Mutating a minibinder against a bacterial EthD family reductase

Target, a bacterial EthD family reductase: MRGATVDISTQRTEHLMLKVYILSRRRSDLTHEQYMAHWQNVHAPLFSSQPDTKRYVRRYIQSHLTGDRPEGPVLGDVDGIVQLWFDDIDGFHAFANSPSYRNVIQPDEERFTDPAKCEYFFTTEHVIME

Starting binder: MKEKAEKLVELFEKMKEIDSDYTGPLNAFKQPAEDSIESGEYDVDDIELAINIFENVLKEAIDDGAAEEFIDVAKEAKEVMKQLYKEAKEAQ

All structures and effects on binding described here were computed, and none was tested by experiment.

1. The starting design was the first incumbent, or best design so far, and received G24I+I53L+N56Y+V57Y. Binder Gly24 had grazed target Asn103, Val104, Pro107 and Asp108, while binder Ile53, Asn56 and Val57 together covered target Asn41, Val42, Pro45 and Leu46. With these mutations, engagement was predicted to be severely impaired. No reliable bound arrangement emerged, perhaps because of added bulk, though no single mutation could be blamed.

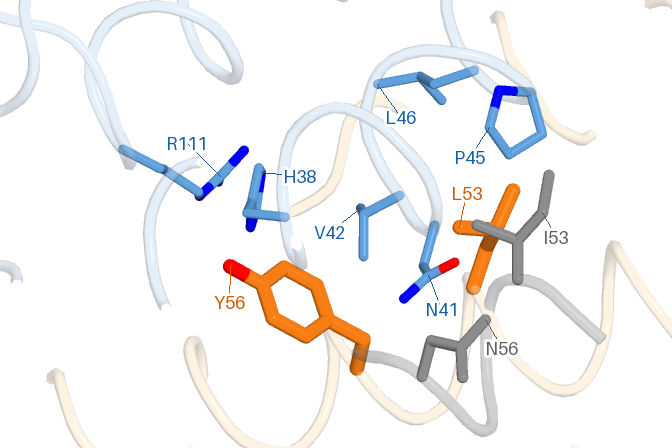
I53L and N56Y are shown with old side chains gray, new ones orange, and target residues including Asn41, Val42, Pro45 and Leu46 blue. Each close-up shows one of several predicted models, with close polar atoms joined by dashes; the text follows the consensus of the predictions, so the two can differ.

2. D21Y+P25R+N27Q+E60Y came next. Binder Asp21 had brushed target Arg111, Pro25 rested on target Leu46 and Asp108, Asn27 hydrogen-bonded to the target's Asn103 backbone, and Glu60 engaged target His38 and Arg111. In the model, this set rendered the binder far less sticky. It could not be placed with confidence, so contacts offered no explanation.

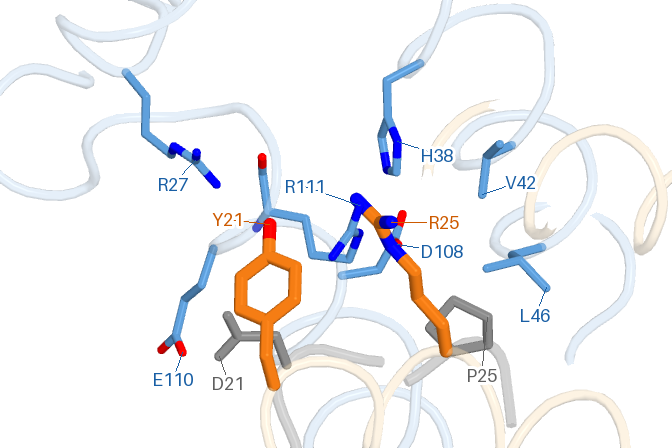
P25R and D21Y are overlaid on the earlier pose, near target Leu46, Asp108 and Arg111.

3. P25N alone replaced the proline in binder helix 2 that lay against target Leu46 and Asp108. Computed affinity turned out much lower. Asn25 hydrogen-bonded to target Asp108 and Arg111, and binder Asp21 gained a backbone hydrogen bond to that arginine. Polar groups must shed water to form such bonds, so these probably could not repay the loss of proline's compact, nonpolar fit.

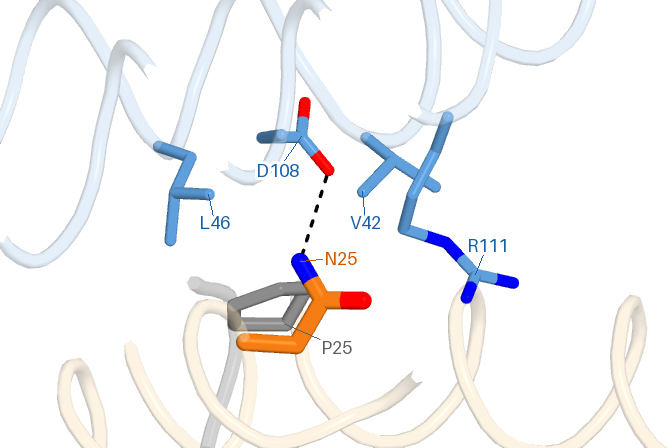
P25N is shown with target Val42, Leu46, Asp108 and Arg111.

4. K7R changed a lysine in binder helix 1 that had no lasting contact with the target. Relative to the incumbent, it made a roughly equivalent predicted binder and was not kept. Arg7 also stayed off the interface and carried the same charge, which likely explained the indifference.

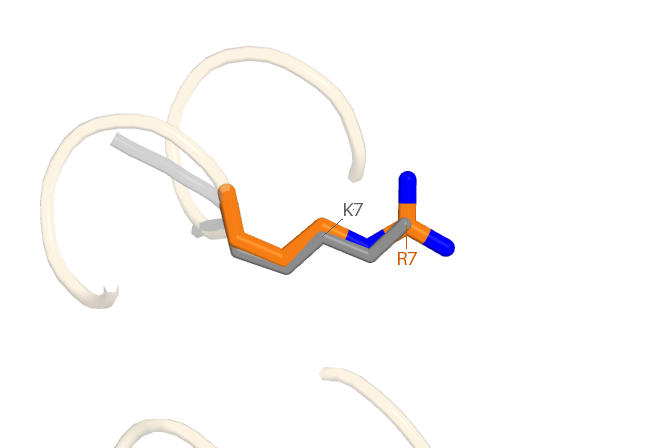
K7R is shown with no target residue close enough to draw.

5. E60D shortened a glutamate in binder helix 3 that both packed against and hydrogen-bonded to target His38 while forming a salt bridge with target Arg111. What this did to modelled binding was weaken it sharply. Asp60 kept both polar interactions, and binder Asp64 gained a salt bridge to Arg111, but the packing against His38 vanished. Charge alone was apparently insufficient without glutamate's extra methylene and reach.

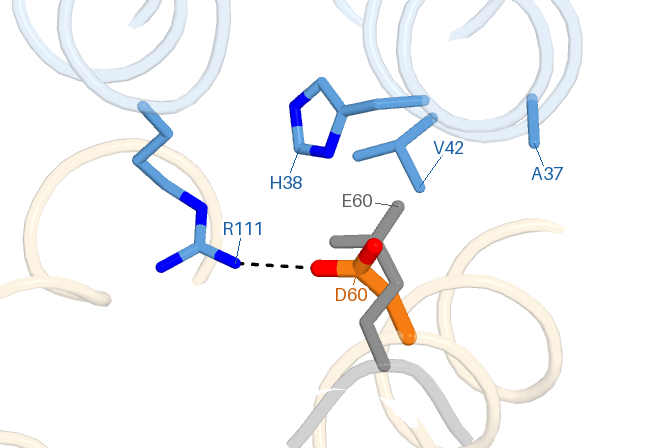
E60D is shown with target Ala37, His38, Val42 and Arg111.

6. This round combined V9I+Y22F+N56Y+E60Q. Binder Val9 lay off the interface, loop residue Tyr22 leaned on target Arg111, Asn56 touched target Asn41 and hydrogen-bonded to its backbone, and Glu60 held target His38 and Arg111. Once the binder took on all four, its expected engagement was greatly impaired. Phe22 still met Arg111, Tyr56 spread over target Ala37, Asn41 and Val42, and Gln60 hydrogen-bonded to His38 and Arg111. Losing the salt bridge and packing at position 60 was a plausible cause, but was not isolated.

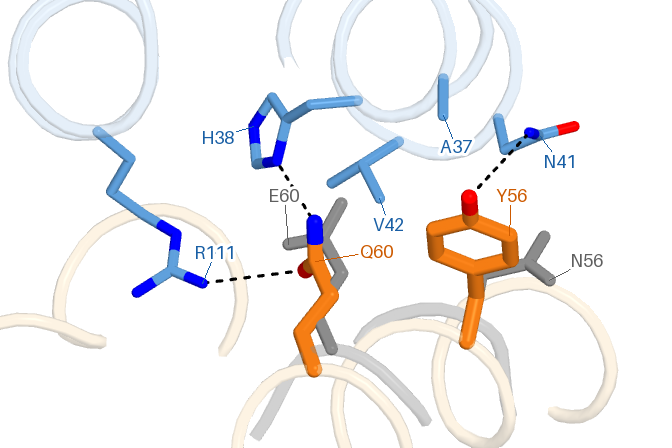
E60Q and N56Y are shown with target Ala37, His38, Asn41, Val42 and Arg111.

7. D63A removed an acidic group from binder helix 3, where it had no steady partner on the target. The mutation left the modelled binder about as sticky as before, and the starting design remained the incumbent. Ala63 found no partner either, suggesting that this side chain contributed little to recognition.

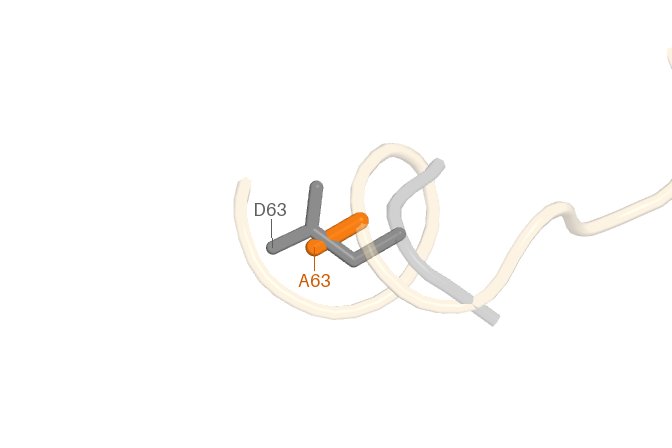
D63A is shown with no target residue in drawing range.

8. E17S+F54H+D64E+K75E altered three binder helices. Of the old residues, only Asp64 in helix 3 reached the target, lightly touching its Arg111. Predicted affinity came out higher, and the variant became the incumbent with all four mutations. Glu64 formed a salt bridge with Arg111, and binder Thr23 settled against target Pro107, while Ser17, His54 and Glu75 made no persistent contact. The longer acid's reach was the most visible explanation, although the other mutations could have contributed indirectly.

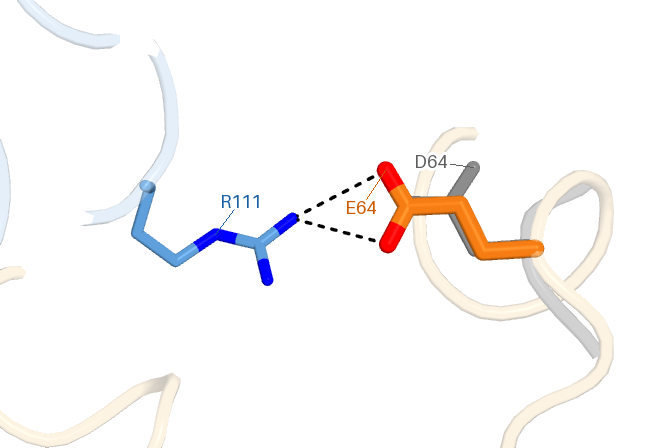
D64E is shown with target Arg111.

9. I53L moved the branch point of a side chain in binder helix 3 that now rested on target Pro45 and Leu46. Compared with the incumbent, it gave a poorer predicted binder. Leu53 kept both neighbors and added target Val42, so the contacts did not explain the decline. Isoleucine's shape may simply have suited this nonpolar patch better.

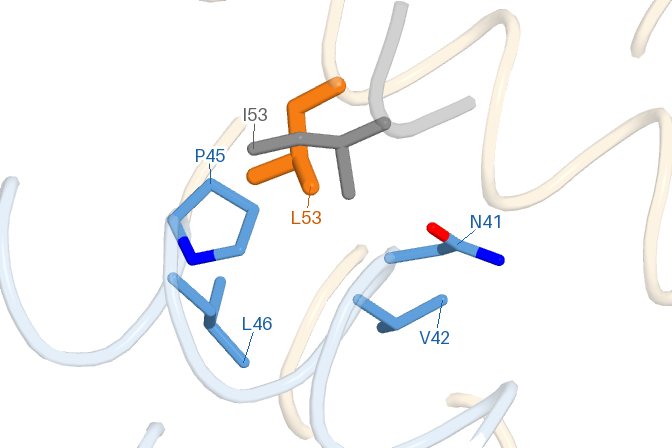
I53L is shown with target Asn41, Val42, Pro45 and Leu46.

10. E60H put an imidazole in place of the binder carboxylate that linked target His38 and Arg111. Its computed effect was to weaken binding greatly. His60 only skimmed target Ala37, His38 and Val42, and binder Ile53 lost target Leu46, although binder Tyr22 gained a hydrogen bond to Arg111. A mostly neutral ring presumably supplied neither the charge nor the geometry of glutamate.

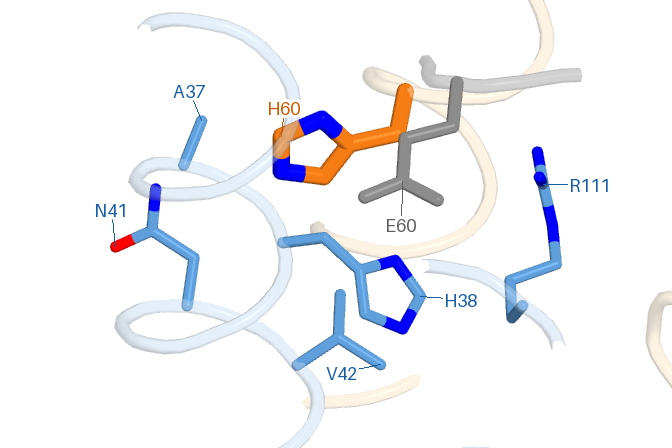
E60H is shown with target Ala37, His38, Asn41, Val42 and Arg111.

11. N27K replaced the amide in binder helix 2 that hydrogen-bonded to the backbone of target Asn103. With lysine there, engagement was expected to suffer badly. Lys27 lay against Asn103 without that bond, and binder Pro25 lost its packing on target Asp108. A backbone partner has little freedom to adjust, so the short amide probably provided a positioning that long, flexible lysine could not.

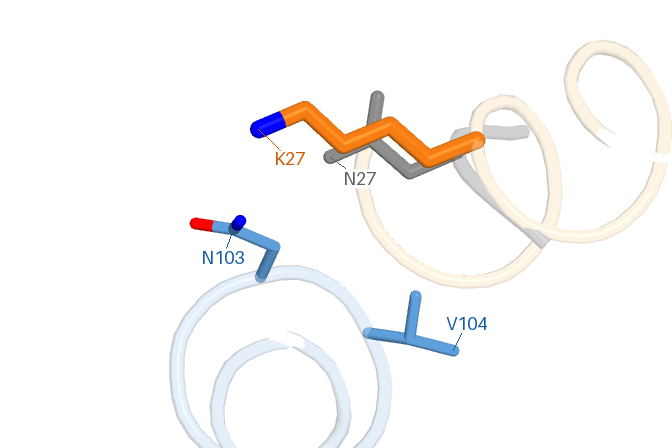
N27K is shown with target Asn103 and Val104.

12. N56A trimmed a residue in binder helix 3 that, in this incumbent, simply packed against target Asn41. The mutation rendered the binder neither appreciably more nor less sticky in the prediction, and it was not adopted. Ala56 maintained the contact, implying that a methyl group was enough and the amide was dispensable.

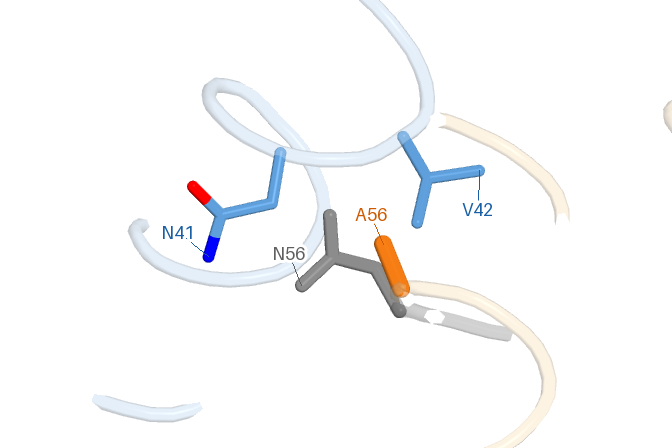
N56A is shown with target Asn41 and Val42.

13. A28G deleted a methyl group in binder helix 2 that sat against target Val104. Modelled affinity turned out higher, and the mutation joined the incumbent. Gly28 only grazed target Leu46, Gln50 and Val104. Binder Ile53 traded target Leu46 for Val42, and binder Thr23 left target Pro107. Glycine usually costs helix stability, but here it may have let the binder seat more comfortably; the contacts alone did not establish why.

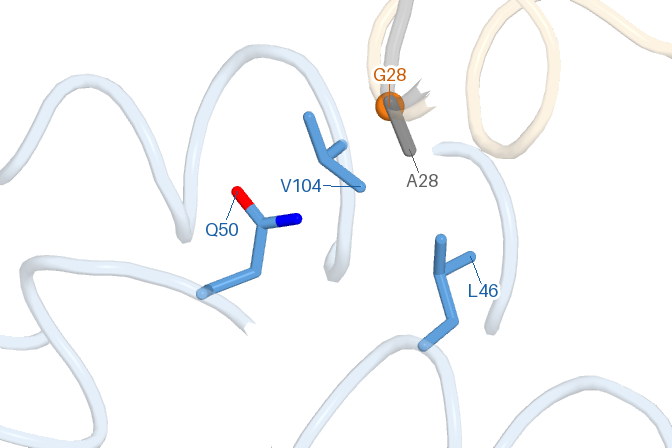
A28G is shown with target Leu46, Gln50 and Val104.

14. E60P substituted proline for the binder glutamate that held target His38 and Arg111. Against the incumbent, this made a poorer binder in the model. Pro60 had no stable target contact, and binder Glu64 lost its salt bridge to Arg111, possibly because proline disturbed helix 3. These losses fitted a decline, but did not explain why it was milder than those seen with aspartate or histidine in earlier incumbents.

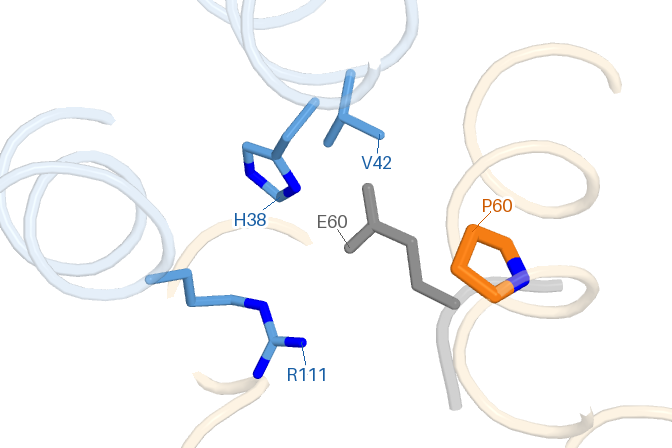
E60P is shown with target His38, Val42 and Arg111.

15. Y22E+G24Y+G28W+I53F introduced an acid and three aromatic side chains. Binder Tyr22 had rested on target Arg111, both glycines had skimmed a surface including target Leu46 and Val104, and Ile53 had covered target Val42 and Pro45. What the set did to predicted binding was weaken it drastically. No dependable complex was obtained. Large rings where glycines had approached the target suggested crowding, but the individual effects could not be separated.

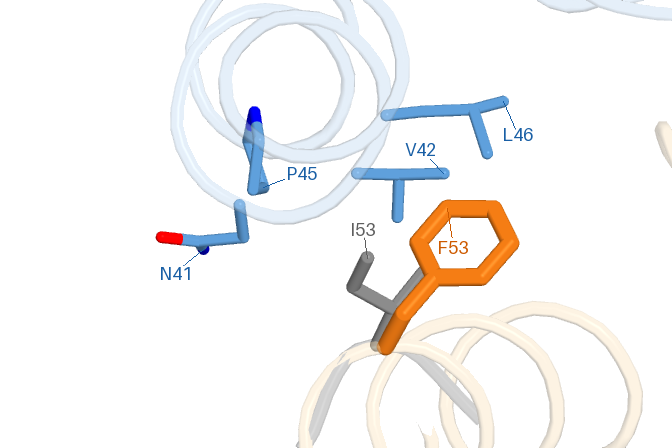
I53F is overlaid on the earlier pose, beside target Asn41, Val42, Pro45 and Leu46.

16. P25K placed a long, positive side chain where the binder's proline met target Leu46 and Asp108. With this mutation, engagement was predicted to be heavily impaired. The model settled on no convincing placement, so there was no evidence of a salt bridge to Asp108. As with asparagine, losing the small, rigid ring was a likely cost.

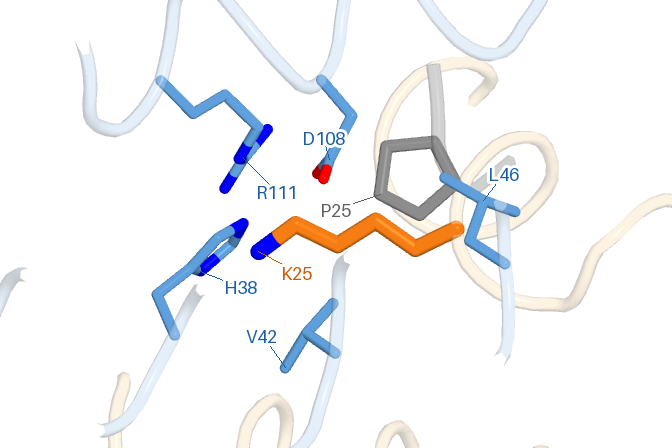
P25K is shown with target His38, Val42, Leu46, Asp108 and Arg111.

17. P25I+L49A+I53T+E64T followed. Binder Pro25 had contacted target Leu46 and Asp108, Leu49 brushed target Pro45 and Ser49, Ile53 covered target Val42 and Pro45, and Glu64 paired with target Arg111. The combination rendered the modelled binder much less sticky. Ile25 met Val42, Asp108 and Arg111 but not Leu46, Thr53 retained only Pro45, and Ala49 and Thr64 lacked steady contacts. Reduced nonpolar coverage and the missing salt bridge may both have mattered.

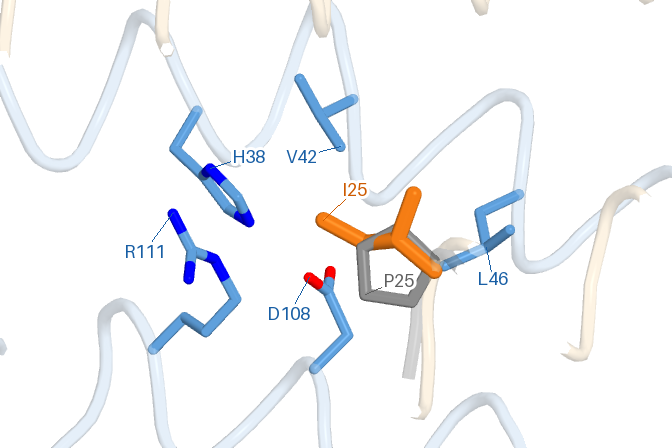
P25I is shown with target His38, Val42, Leu46, Asp108 and Arg111.

18. G24N added a side chain where binder helix 2 passed close to target Leu46, Asn103, Val104, Pro107 and Asp108. Computed affinity came out far lower. Asn24 hydrogen-bonded to the Val104 backbone and pressed against Pro107. However, binder Pro25 lost target Asp108, Asn27 lost its bond to target Asn103, and Ile53 lost target Val42. Making room for the side chain apparently shifted the binder off several established contacts.

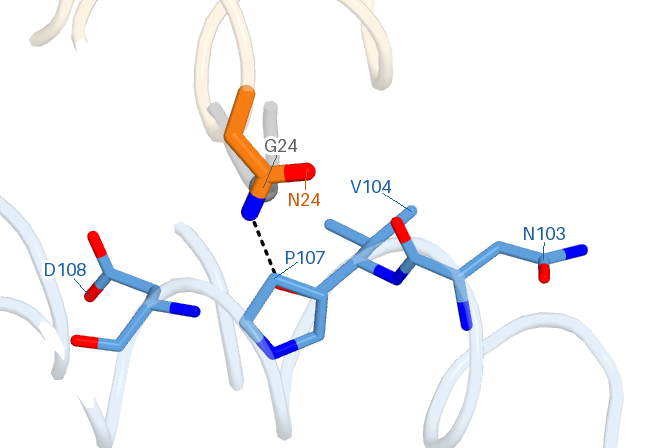
G24N is shown with target Asn103, Val104, Pro107 and Asp108.

19. E64K reversed the charge of a binder residue that formed a salt bridge with target Arg111. Relative to the incumbent, it made a poorer predicted binder. Lys64 put a positive charge near the arginine, probably replacing attraction with repulsion. This supported a role for Glu64 without proving that it caused the gain in round 8.

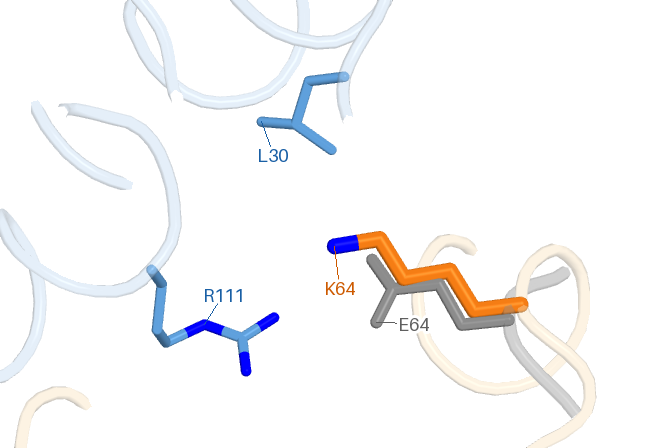
E64K is shown with target Leu30 and Arg111.

The best design overall was the incumbent from round 13, carrying E17S+A28G+F54H+D64E+K75E. Its interface was modelled with confidence, and it was predicted to bind far better than the starting design.

Final binder: MKEKAEKLVELFEKMKSIDSDYTGPLNGFKQPAEDSIESGEYDVDDIELAINIHENVLKEAIDEGAAEEFIDVAEEAKEVMKQLYKEAKEAQ

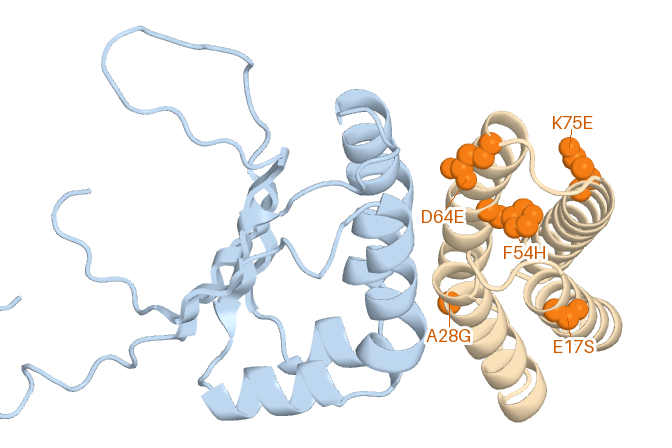
The final complex is shown with the target pale blue, the binder pale orange, and side chains that differ from the start as orange spheres.

For this target, the predictions favored long acidic side chains around its Arg111. Binder Glu60 paired with that arginine while holding target His38, and every replacement fared worse, even aspartate. Binder Glu64 supplied a second salt bridge, and Tyr22 added aromatic packing. Along helix 3, binder Ile53 and Val57 covered the nonpolar patch at target Val42 and Pro45, with isoleucine preferred to leucine; Val57 was never varied alone. Binder position 56 tolerated alanine, and single mutations at positions 7 and 63 mattered little.

In binder helix 2, the predictions favored a close, compact fit: glycine at 24 and 28, proline at 25 against target Leu46 and Asp108, and asparagine at 27 bonded to the target's Asn103 backbone. They argued against larger side chains along that face, positive charge at binder position 64, and new hydrogen bonds obtained at the expense of existing packing.